How do you grip a protein surface where hydrophobic side chains and the exposed backbone of a strand lie among glutamates and arginines? A binder has to cover the first, offer hydrogen bonds to the second and accommodate the charges, all in one pose. Here the target is a BPL/LPL catalytic domain-containing protein from green plants, and the binder is a nanobody. Every structure and every verdict on binding comes from prediction, not measurement.

The target sequence: MTGGLQNGARPVMRMLRLKGFPIFQQLLLEERLLRTSNDNWCVINDGTSPPAIVMGISGKPEKLLDVEKVVKDDLCVIKRFSGGGTVVVDEDTLFVSLICSRSAVPDLQLYPRHIMNWTELLYVPVFEKVHGFKLREHDYVFNDRKFGGNAQSITKNRWLHHTSFLWDYRDSRMAYLKVPERAPAYRQARDHSDFICRLQDFFPSREYFVDTIAEGLEHHFILGEENLNDVVDEFAERSHISSTNVLSRDDLAASLKHLS

The starting nanobody: QVQLVESGGGLVQAGGSLRLSCAASGFTSRGGAMAWFRRAPGKEREFVAYIGLTGKITEYTDSVKGRFTISRDHAKNTVSLQMNSLRPEDTAVYYCAKNGFSGGKPYTYWGQGTRVTVSA

This is the structural model for those sequences.
């Protein structure tokens, strides 16, 4: 008998718990872990600085942003390696990124819908004290108000699901975003202020919320918390083709010409 | 150097209690899941108890449920196993284990063990 070492055992997940980490560096790390690691990861970033706009890989600035305002205010615009929508991120955005092997969730089919549905189950105990938590399309909501947006990148044997959670937001920063042409159906043409909500209204602190996420993950994984420097050193020499980049001022200017 | 050091073993009569402790040192990370395993003479090492990173999730092998309690102290970076109502079949060398961060294996760091002998 091989013993009970694996009886009831969950797969291992390596966790990074960051605070204020620049979102561009976070996205570079996420892409590297997706493409060059065989391990399961959770990367949590409690706020980012400086503020930035993050677009999905296929996003078009002229369709999604008030480009003139973005250029005028010199706001950084990042195209990430994953699909999905556009967000403004800052010190009050909380990020949770899952980067896993195919085997991390037994019998999970690696399609966006199936991963989304599984993450809803993951987050049920995290949000159990708040009425109306559910997944609607690609968003986490309380009833019909969004507080978290999701995007994914899936390879042959690995998947990434990352979430930007609105702890708080500023109306002035939301003004950089246009209502997308393909808005979610449940949005029902609402403005941002009627469509989204703030996690700070439902949780006592950011630390409590992050701790609760770690507790939720422990139902599915054996967690070990890593130091960033050790992880950076471990993966420093691993090469991969990167799709994450910053749009230049020339790129944004060219998008304005496209509009004219 | 990364080290796990067990303590608290000894000789105890059946029905008695012992408290094992495991101190972790030399780790640069903030922590991880920890577990106790044991090896009785002539037997394979077996799982005894587990505690997660947060301290909120614990698991026990059936033969020790209700008698053993695992706990951790994050400030001291220690994990403890309170063993009550001890039986002669609990006689074993007890090992502390900690999950590793590379290779995806659940337990890559092990202590040298502490002997527990339960006399009839």
């Amino acid at each position: 008998m091989t013993g009970g070492l694996q009886n009831g055992a969950r797969p291992v997940m390596r966790m990074l718990r960051l605070k204020g980490f620049p979102i561009f560096q976070q996205l570079l790390l996420e892409e590297r872990l997706l493409r060059t690691s065989n391990d399961n990861w959770c990367v949590i970033n409690d706020g980012t600085s400086p503020p930035a706009i993050v677009m999905g890989i296929s996003g078009k600035p002229e369709k999604l942003l008030d480009v003139e305002k973005v250029v005028k205010d010199d706001l950084c615009v990042i195209k990430r390696f994953s699909g999905g929508g556009t967000v403004v991120v800052d010190e009050d955005t909380l990020f949770v990124s899952l980067i896993c092997s195919r085997s991390a969730v037994p019998d999970l089919q690696l399609y966006p819908r199936h991963i989304m549905n599984w993450t809803e189950l993951l987050y049920v105990p995290v949000f159990e004290k708040v009425h109306g938590f559910k997944l609607r399309e690609h968003d986490y909501v309380f009833n019909d108000r969004k507080f978290g947006g999701n995007a994914q990148s899936i390879t042959k044997n690995r998947w990434l699901h990352h979430t930007s959670f609105l702890w708080d937001y500023r109306d002035s920063r939301m003004a950089y975003l246009k209502v997308p042409e393909r808005a979610p159906a449940y949005r029902q043409a609402r403005d941002h202020s009627d469509f989204i909500c703030r996690l700070q209204d439902f949780f006592p602190s950011r630390e409590y919320f992050v701790d609760t996420i770690a507790e939720g993950l422990e139902h599915h994984f054996i967690l070990g918390e890593e130091n960033l420097n050790d992880v950076v050193d471990e993966f420093a020499e691993r090469s991969h083709i990167s799709s994450t980049n910053v749009l230049s001022r020339d790129d944004l200017a060219a998008s304005l010409k496209h509009l004219s | 150097q990364v080290q796990l050091v067990e303590s608290g073993g000894g000789l105890v009569q059946a029905g008695g209690s012992l408290r094992l402790s495991c101190a972790a040192s030399g780790f640069t990370s903030r922590g991880g899941a920890m577990a106790w395993f044991r090896r009785a003479p002539g037997k394979e090492r077996e799982f005894v108890a587990y505690i997660g990173l947060t301290g909120k999730i614990t698991e026990y092998t059936d033969s020790v449920k209700g008698r053993f309690t695992i706990s951790r102290d994050h400030a001291k970076n220690t994990v403890s196993l309170q063993m009550n109502s001890l039986r002669p079949e609990d006689t074993a060398v007890y090992y502390c284990a900690k999950n590793g961060f590379s290779g995806g294996k659940p337990y890559t760091y092990w202590g040298q063990g502490t002997r527990v002998t339960v006399s009839a």

Residues are numbered sequentially along each chain, not by an antibody scheme. At the start, G31 and A33 in the binder's CDR1 loop pair backbone to backbone with E225 and L223 on a target strand. CDR2 lies against the target helix bearing E215 and E218, while CDR3 reaches the target's I222, R14 and E226. All substitutions are in the binder. Each variant is made from, and compared with, the best design so far, called the reference.

Is the variant with L53Q in CDR2 and S102R in CDR3 a stronger binder than the reference? No, it is predicted to be far weaker. Binder L53 rests against the target's L223 and E225, while S102 only grazes target residues R14, D39 and E234. The variant cannot be placed with confidence, so there are no new contacts to read. A polar amide may suit the leucine's site poorly, but the arginine could also be responsible.

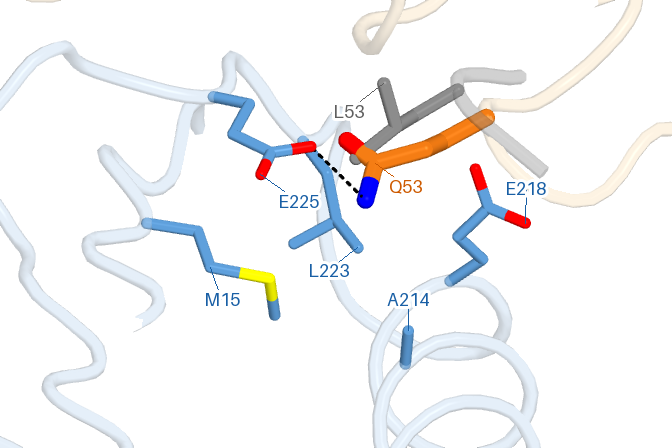
L53Q beside target M15, A214, E218, L223 and E225, with the old side chain gray, the new one orange and target residues blue. In every panel, a dashed line is a polar contact in that particular model; the description keeps to bonds found in a majority of the models.

Will the target be bound less tightly after L53F alone? Yes, less tightly, according to the prediction. Phenylalanine keeps the leucine's packing against target L223 and E225 and its backbone hydrogen bond to E218, and also reaches target M15. The contacts show no obvious loss; perhaps a rigid ring fits here less comfortably than a branched chain.

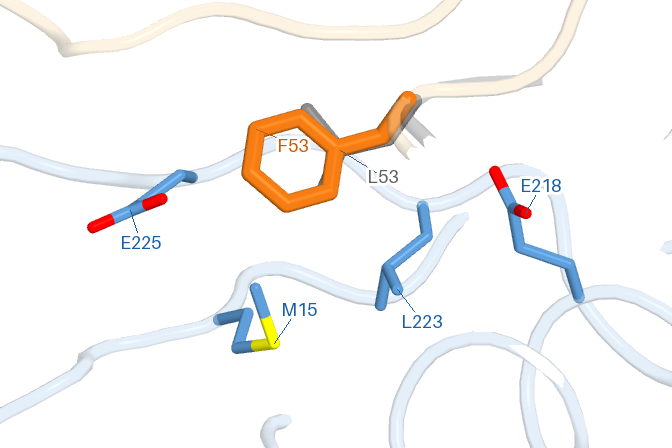
L53F with target M15, E218, L223 and E225.

Is the interaction likely to be reinforced by K56E in CDR2? No, it is predicted to be undermined. The binder's lysine forms a salt bridge with E215 on the target helix. Glutamate still lies against that residue, but now two negative charges meet. Exchanging attraction for repulsion is the probable cost.

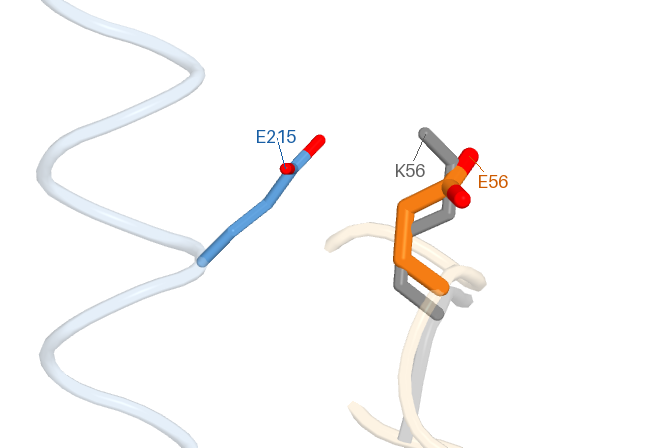
K56E next to target E215.

Are R30K in CDR1 and I57R in CDR2 likely to strengthen binding? Yes, predicted binding improves, and this variant becomes the reference. Binder R30 has a salt bridge to target E225 but sits near the target's positive R17. Lysine has neither, instead lying against target E225 and N227 and pairing its backbone with that of E225. At binder position 57, arginine keeps the isoleucine's contact with target E218 and adds packing and a hydrogen bond to H219, despite approaching the target's positive R10. Either substitution could supply the gain.

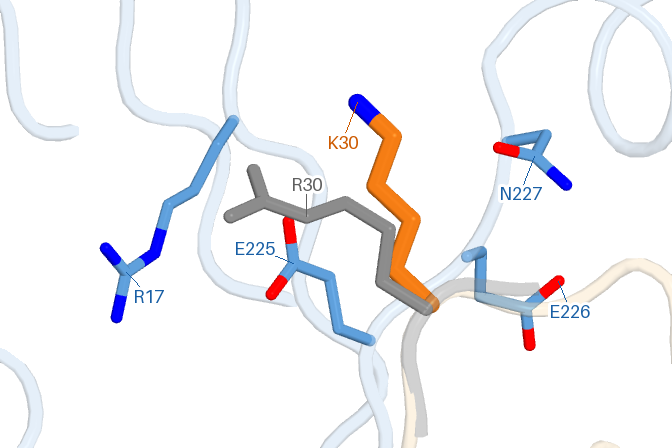
R30K with target R17, E225, E226 and N227.

Does the variant carrying K105E and Y107F, both in CDR3, bind more strongly than this reference? Yes, it is modelled as stronger, and both substitutions are carried forward. Binder position 105 only brushes target V12, whichever charge it bears. Y107 scarcely meets target I222, whereas F107 settles against target L5, as do the binder's F47 and Y50. Meanwhile, binder R57 shifts its packing from target H219 to R10. An aromatic cluster around a leucine is a plausible explanation, though neither substitution is tested alone.

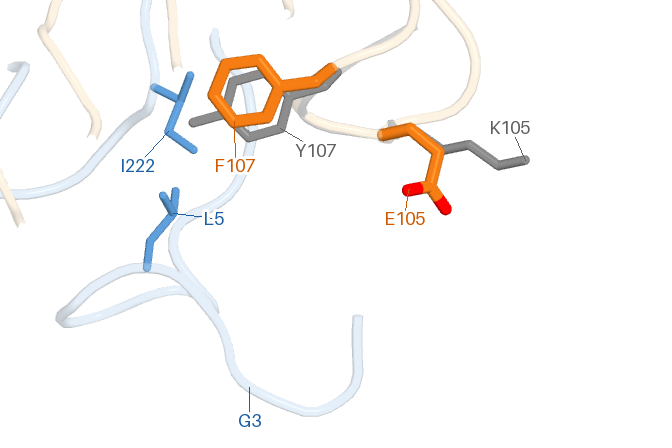
Y107F and K105E with target G3, L5 and I222.

Will K30S and R57L loosen the hold on the target? Yes, the computed hold is looser. Serine makes no lasting contact where the lysine meets target E225 and N227, and the binder's T28 and G31 lose backbone hydrogen bonds to those residues. Leucine keeps the arginine's contact with target E218 but cannot hydrogen-bond to H219. New contacts elsewhere, including a bond from binder S29 to target E225, apparently fail to compensate.

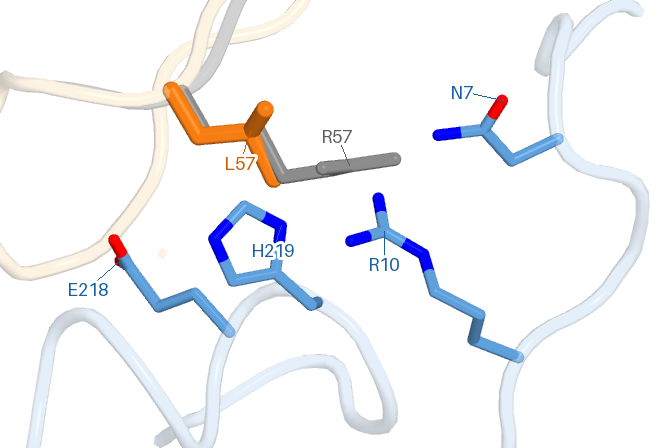
R57L with target N7, R10, E218 and H219.

Should we expect K30R and G32A in CDR1 to reinforce the interaction? No, the prediction leaves it about as it is, and the reference stays. Arginine still leans on target E225 but lacks the lysine's backbone bond and its contact with N227. Alanine, like glycine, hardly touches target L223 and G224. Binder N99 gains packing against target I222, while binder R57 loses its bond to target H219. These shifts may simply balance.

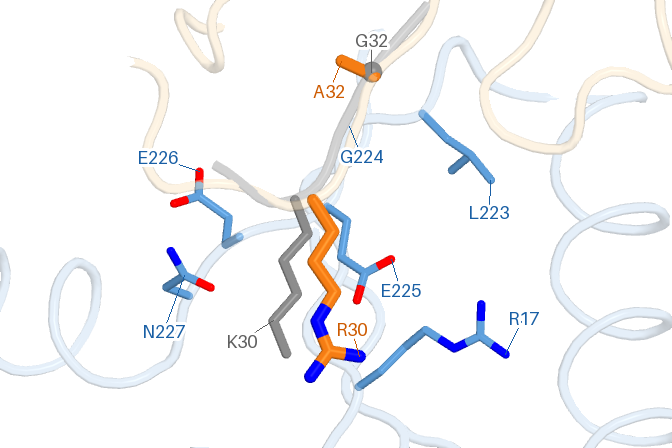
K30R and G32A with target R17 and L223 through N227.

Is pairing K30L with G31H likely to strengthen binding? No, it is predicted to weaken it. Histidine preserves the glycine's backbone bond to target E225 and adds packing there, but leucine gives up the lysine's steady contacts. Binder T28 loses its hydrogen bonds to target N227 and D230, and binder R57 its bond to target H219. The pattern suggests that CDR1 sits less well along the strand.

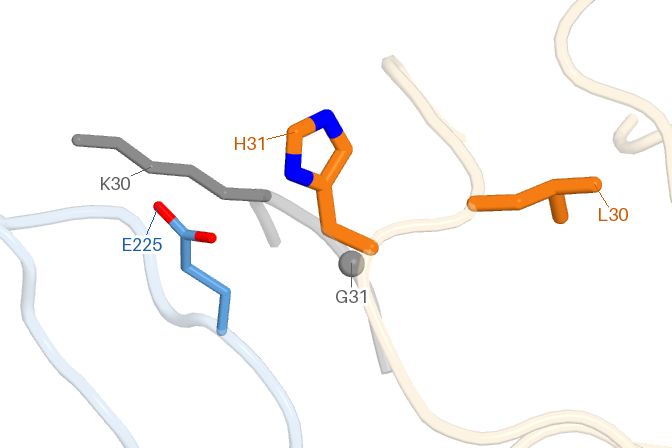
K30L and G31H near target E225, with the old binder laid onto the new pose.

Is the G104F variant a stronger binder than the reference? No, it is predicted to be much weaker. This CDR3 glycine only skims target V12, and the variant has no reliable pose, so contacts cannot explain the result. Glycine permits backbone turns that other residues resist, and the loop may need that freedom or lack room for a ring.

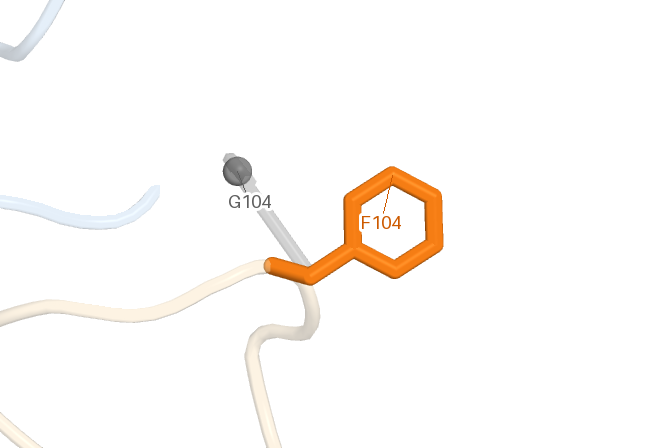
G104F with the variant laid onto the earlier design's pose, where no target residue is close enough to be drawn.

Will the target be held less tightly after Y50D and E59M in CDR2? Yes, far less tightly in the model. Binder Y50 covers the target's L5 and I222, while binder E59 forms a salt bridge with target R10. In the variant, aspartate takes over that bridge and methionine barely reaches R10. The tyrosine's packing disappears, and the binder's F47 and F107 also leave L5. Relocating a salt bridge seems poor compensation for dismantling a hydrophobic cluster.

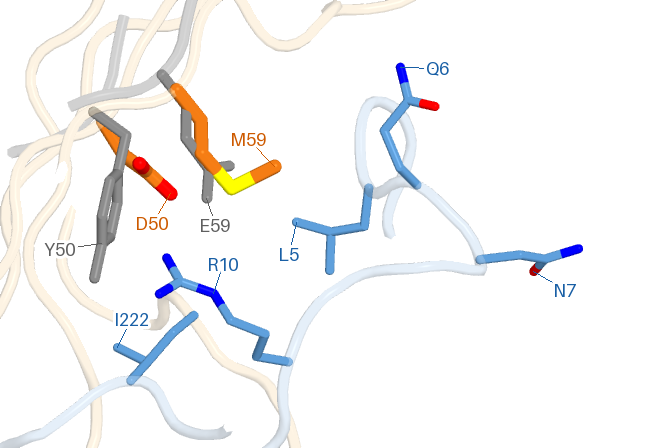
Y50D and E59M with target L5, Q6, N7, R10 and I222.

Are G52K and T54I, also in CDR2, likely to reinforce the interaction? No, they are predicted to undermine it severely. Binder T54 nestles against target A214, E215 and E218, bonding to E218 through both backbone and side chain, while binder G52 lies just within reach of E218. No trustworthy pose emerges for the variant. Isoleucine lacks the threonine's hydroxyl and lysine may crowd the loop, but their effects cannot be separated.

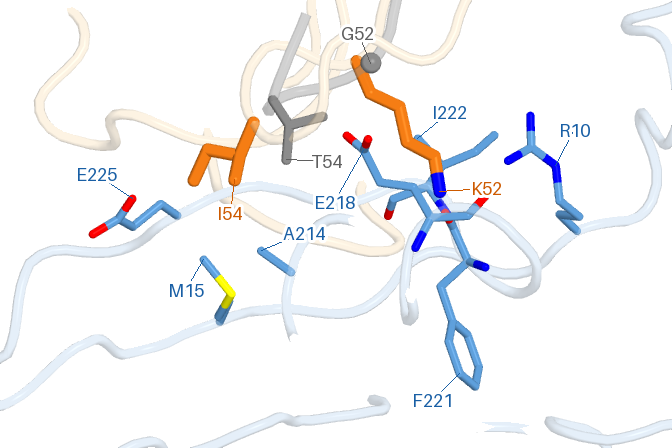
T54I and G52K with the variant laid onto the earlier design's pose, among target R10, M15, A214, E218, F221, I222 and E225.

Is N99V in CDR3 likely to strengthen binding? Yes, binding is predicted to be stronger, and this variant becomes the reference. Asparagine makes only glancing contact with target V12, I222, L223 and G224, whereas valine packs against V12 and I222. A compact nonpolar side chain probably suits these hydrophobic neighbours better than an amide. CDR1 adjusts too: binder T28 and S29 gain packing against target D230 and E225 respectively, while T28 loses its backbone bond to target N227 and binder K30 releases E225.

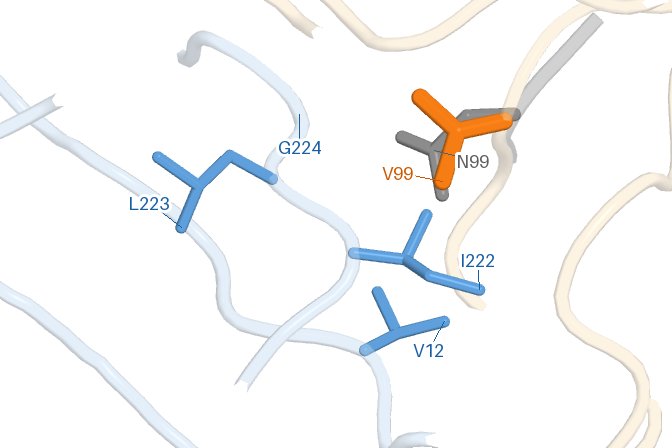
N99V with target V12, I222, L223 and G224.

Do G32Y and K56S make a stronger binder than the new reference? No, the prediction is a far weaker one. Where glycine barely meets the strand, tyrosine lies against target G224 and E225 and bonds to the backbone of E225. However, binder T28 loses its hold on target D230, and serine cannot keep the lysine's salt bridge to target E215. These losses may outweigh what the ring adds.

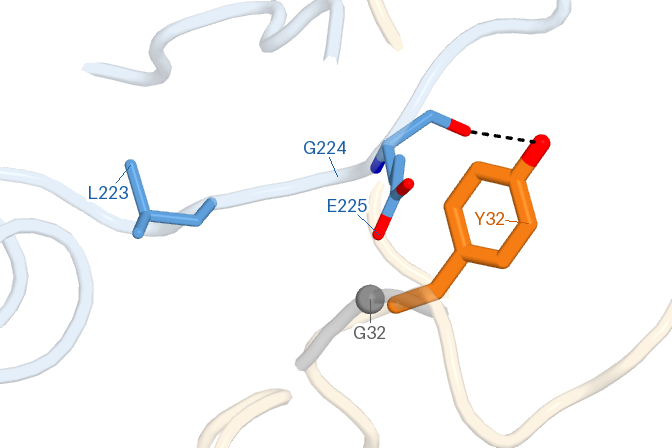
G32Y with target L223, G224 and E225.

Will binding be less tight with G100N and P106N in CDR3? Yes, it is computed to be much less tight. Binder position 100 remains at the fringe of target V12, and N106 keeps the proline's contact with target I222 while adding V12. Contacts along the strand are both gained and lost, with no clear explanation for so large a drop. Glycine and proline both influence backbone shape, so the loop may be less able to hold its binding conformation.

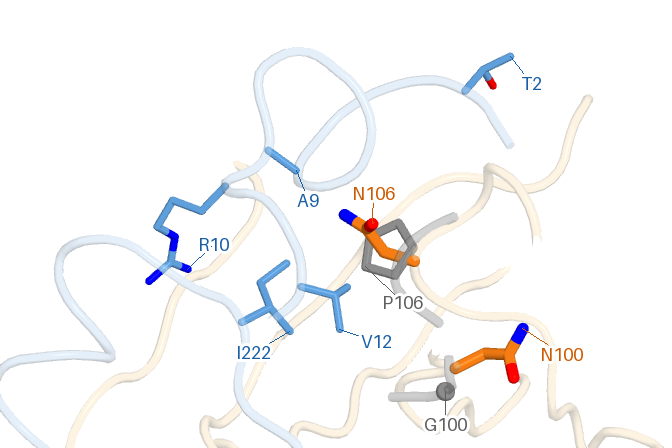
P106N and G100N with target T2, A9, R10, V12 and I222.

Is the interaction likely to be reinforced by L53F together with R57Y? No, it is expected to suffer. Phenylalanine gives up the leucine's contact with target G224 but extends to M15, R17 and A214. Tyrosine keeps the arginine's contact with target E218 and trades R10 for H219. Nearby, binder T54 loses its packing against target A214 and its backbone bond to E218. The rings may unsettle CDR2, consistent with the earlier result for L53F alone.

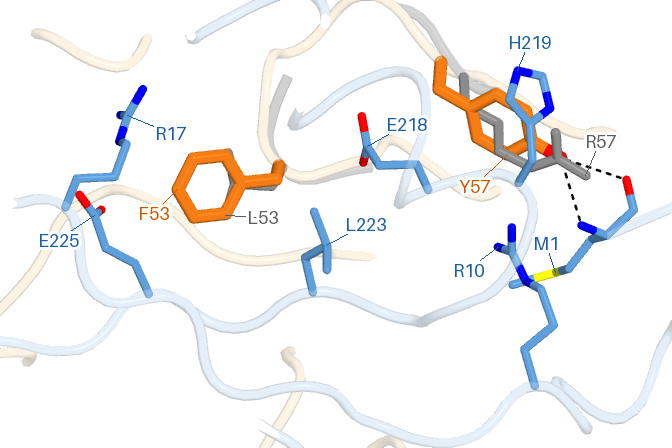
L53F and R57Y with target M1, R10, R17, E218, H219, L223 and E225.

Is A33V in CDR1 likely to strengthen binding? No, predicted binding falls sharply. Valine retains the alanine's backbone bond to target L223 and adds packing against I222 and L223. Yet CDR2 rearranges: binder L53 leaves target G224 and E225, and binder T54 leaves target A214, although new contacts form along the helix. Even this small increase in bulk may push the neighbouring loop out of its preferred fit.

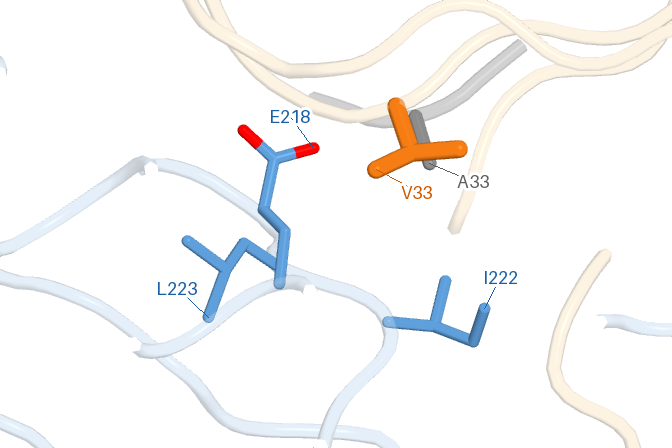
A33V with target E218, I222 and L223.

Is the variant with G32Y and V99I a stronger binder than the reference? No, it is modelled as far weaker. Isoleucine keeps the valine's contacts and adds target L223 and G224, while tyrosine this time only grazes L223. As in the other G32Y variant, binder T28 loses its hydrogen bond and packing with target D230. That repetition casts suspicion on the tyrosine, without clearing the isoleucine.

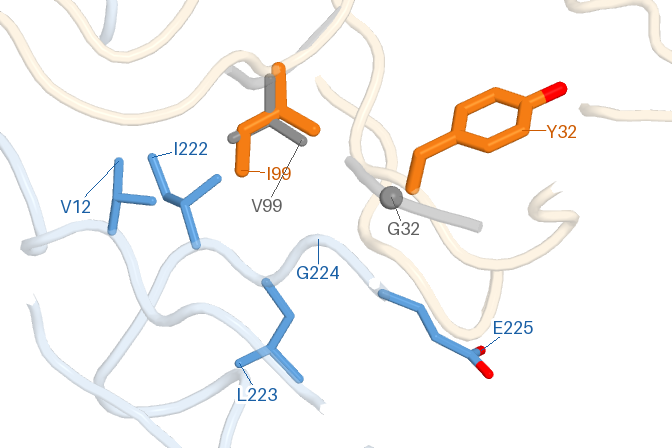
V99I and G32Y with target V12, I222, L223, G224 and E225.

The best design overall carries R30K, I57R, N99V, K105E and Y107F, and is predicted to bind far better than the start, with a confidently modelled interface.

Its sequence: QVQLVESGGGLVQAGGSLRLSCAASGFTSKGGAMAWFRRAPGKEREFVAYIGLTGKRTEYTDSVKGRFTISRDHAKNTVSLQMNSLRPEDTAVYYCAKVGFSGGEPFTYWGQGTRVTVSA

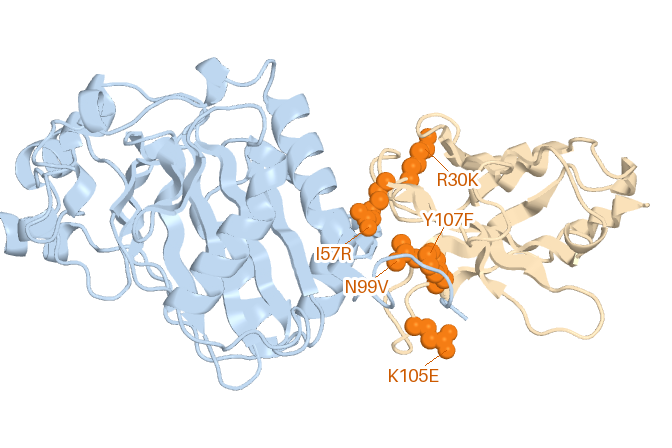
The whole final complex, with the target pale blue, the binder pale orange and side chains that differ from the start shown as orange spheres.

What, then, does this target want? Along its strand, the predictions favor a close-fitting CDR1, with small residues at binder positions 31 to 33, backbone hydrogen bonds to target L223 and E225, and binder T28 bonded to target D230. Binder position 30 fares best with lysine or arginine. In CDR2, they favor leucine at 53 against the strand, threonine at 54 bonded to target E218, and lysine at 56 opposite target E215, with the binder's R57 and E59 meeting target R10. For the hydrophobic patches, they favor the binder's aromatic F47, Y50 and F107 around target L5, and valine at 99 against target V12 and I222, supported by binder F101 and P106.

The predictions argue against a negative charge at binder position 56, phenylalanine at 53 or 104, and valine at 33. Less directly, paired substitutions warn against a ring at 32, losing the ring at 50, and replacing the glycines and proline that probably shape CDR2 and CDR3. At this site, extra contact is often predicted to be a poor bargain when it displaces a neighbour that already fits.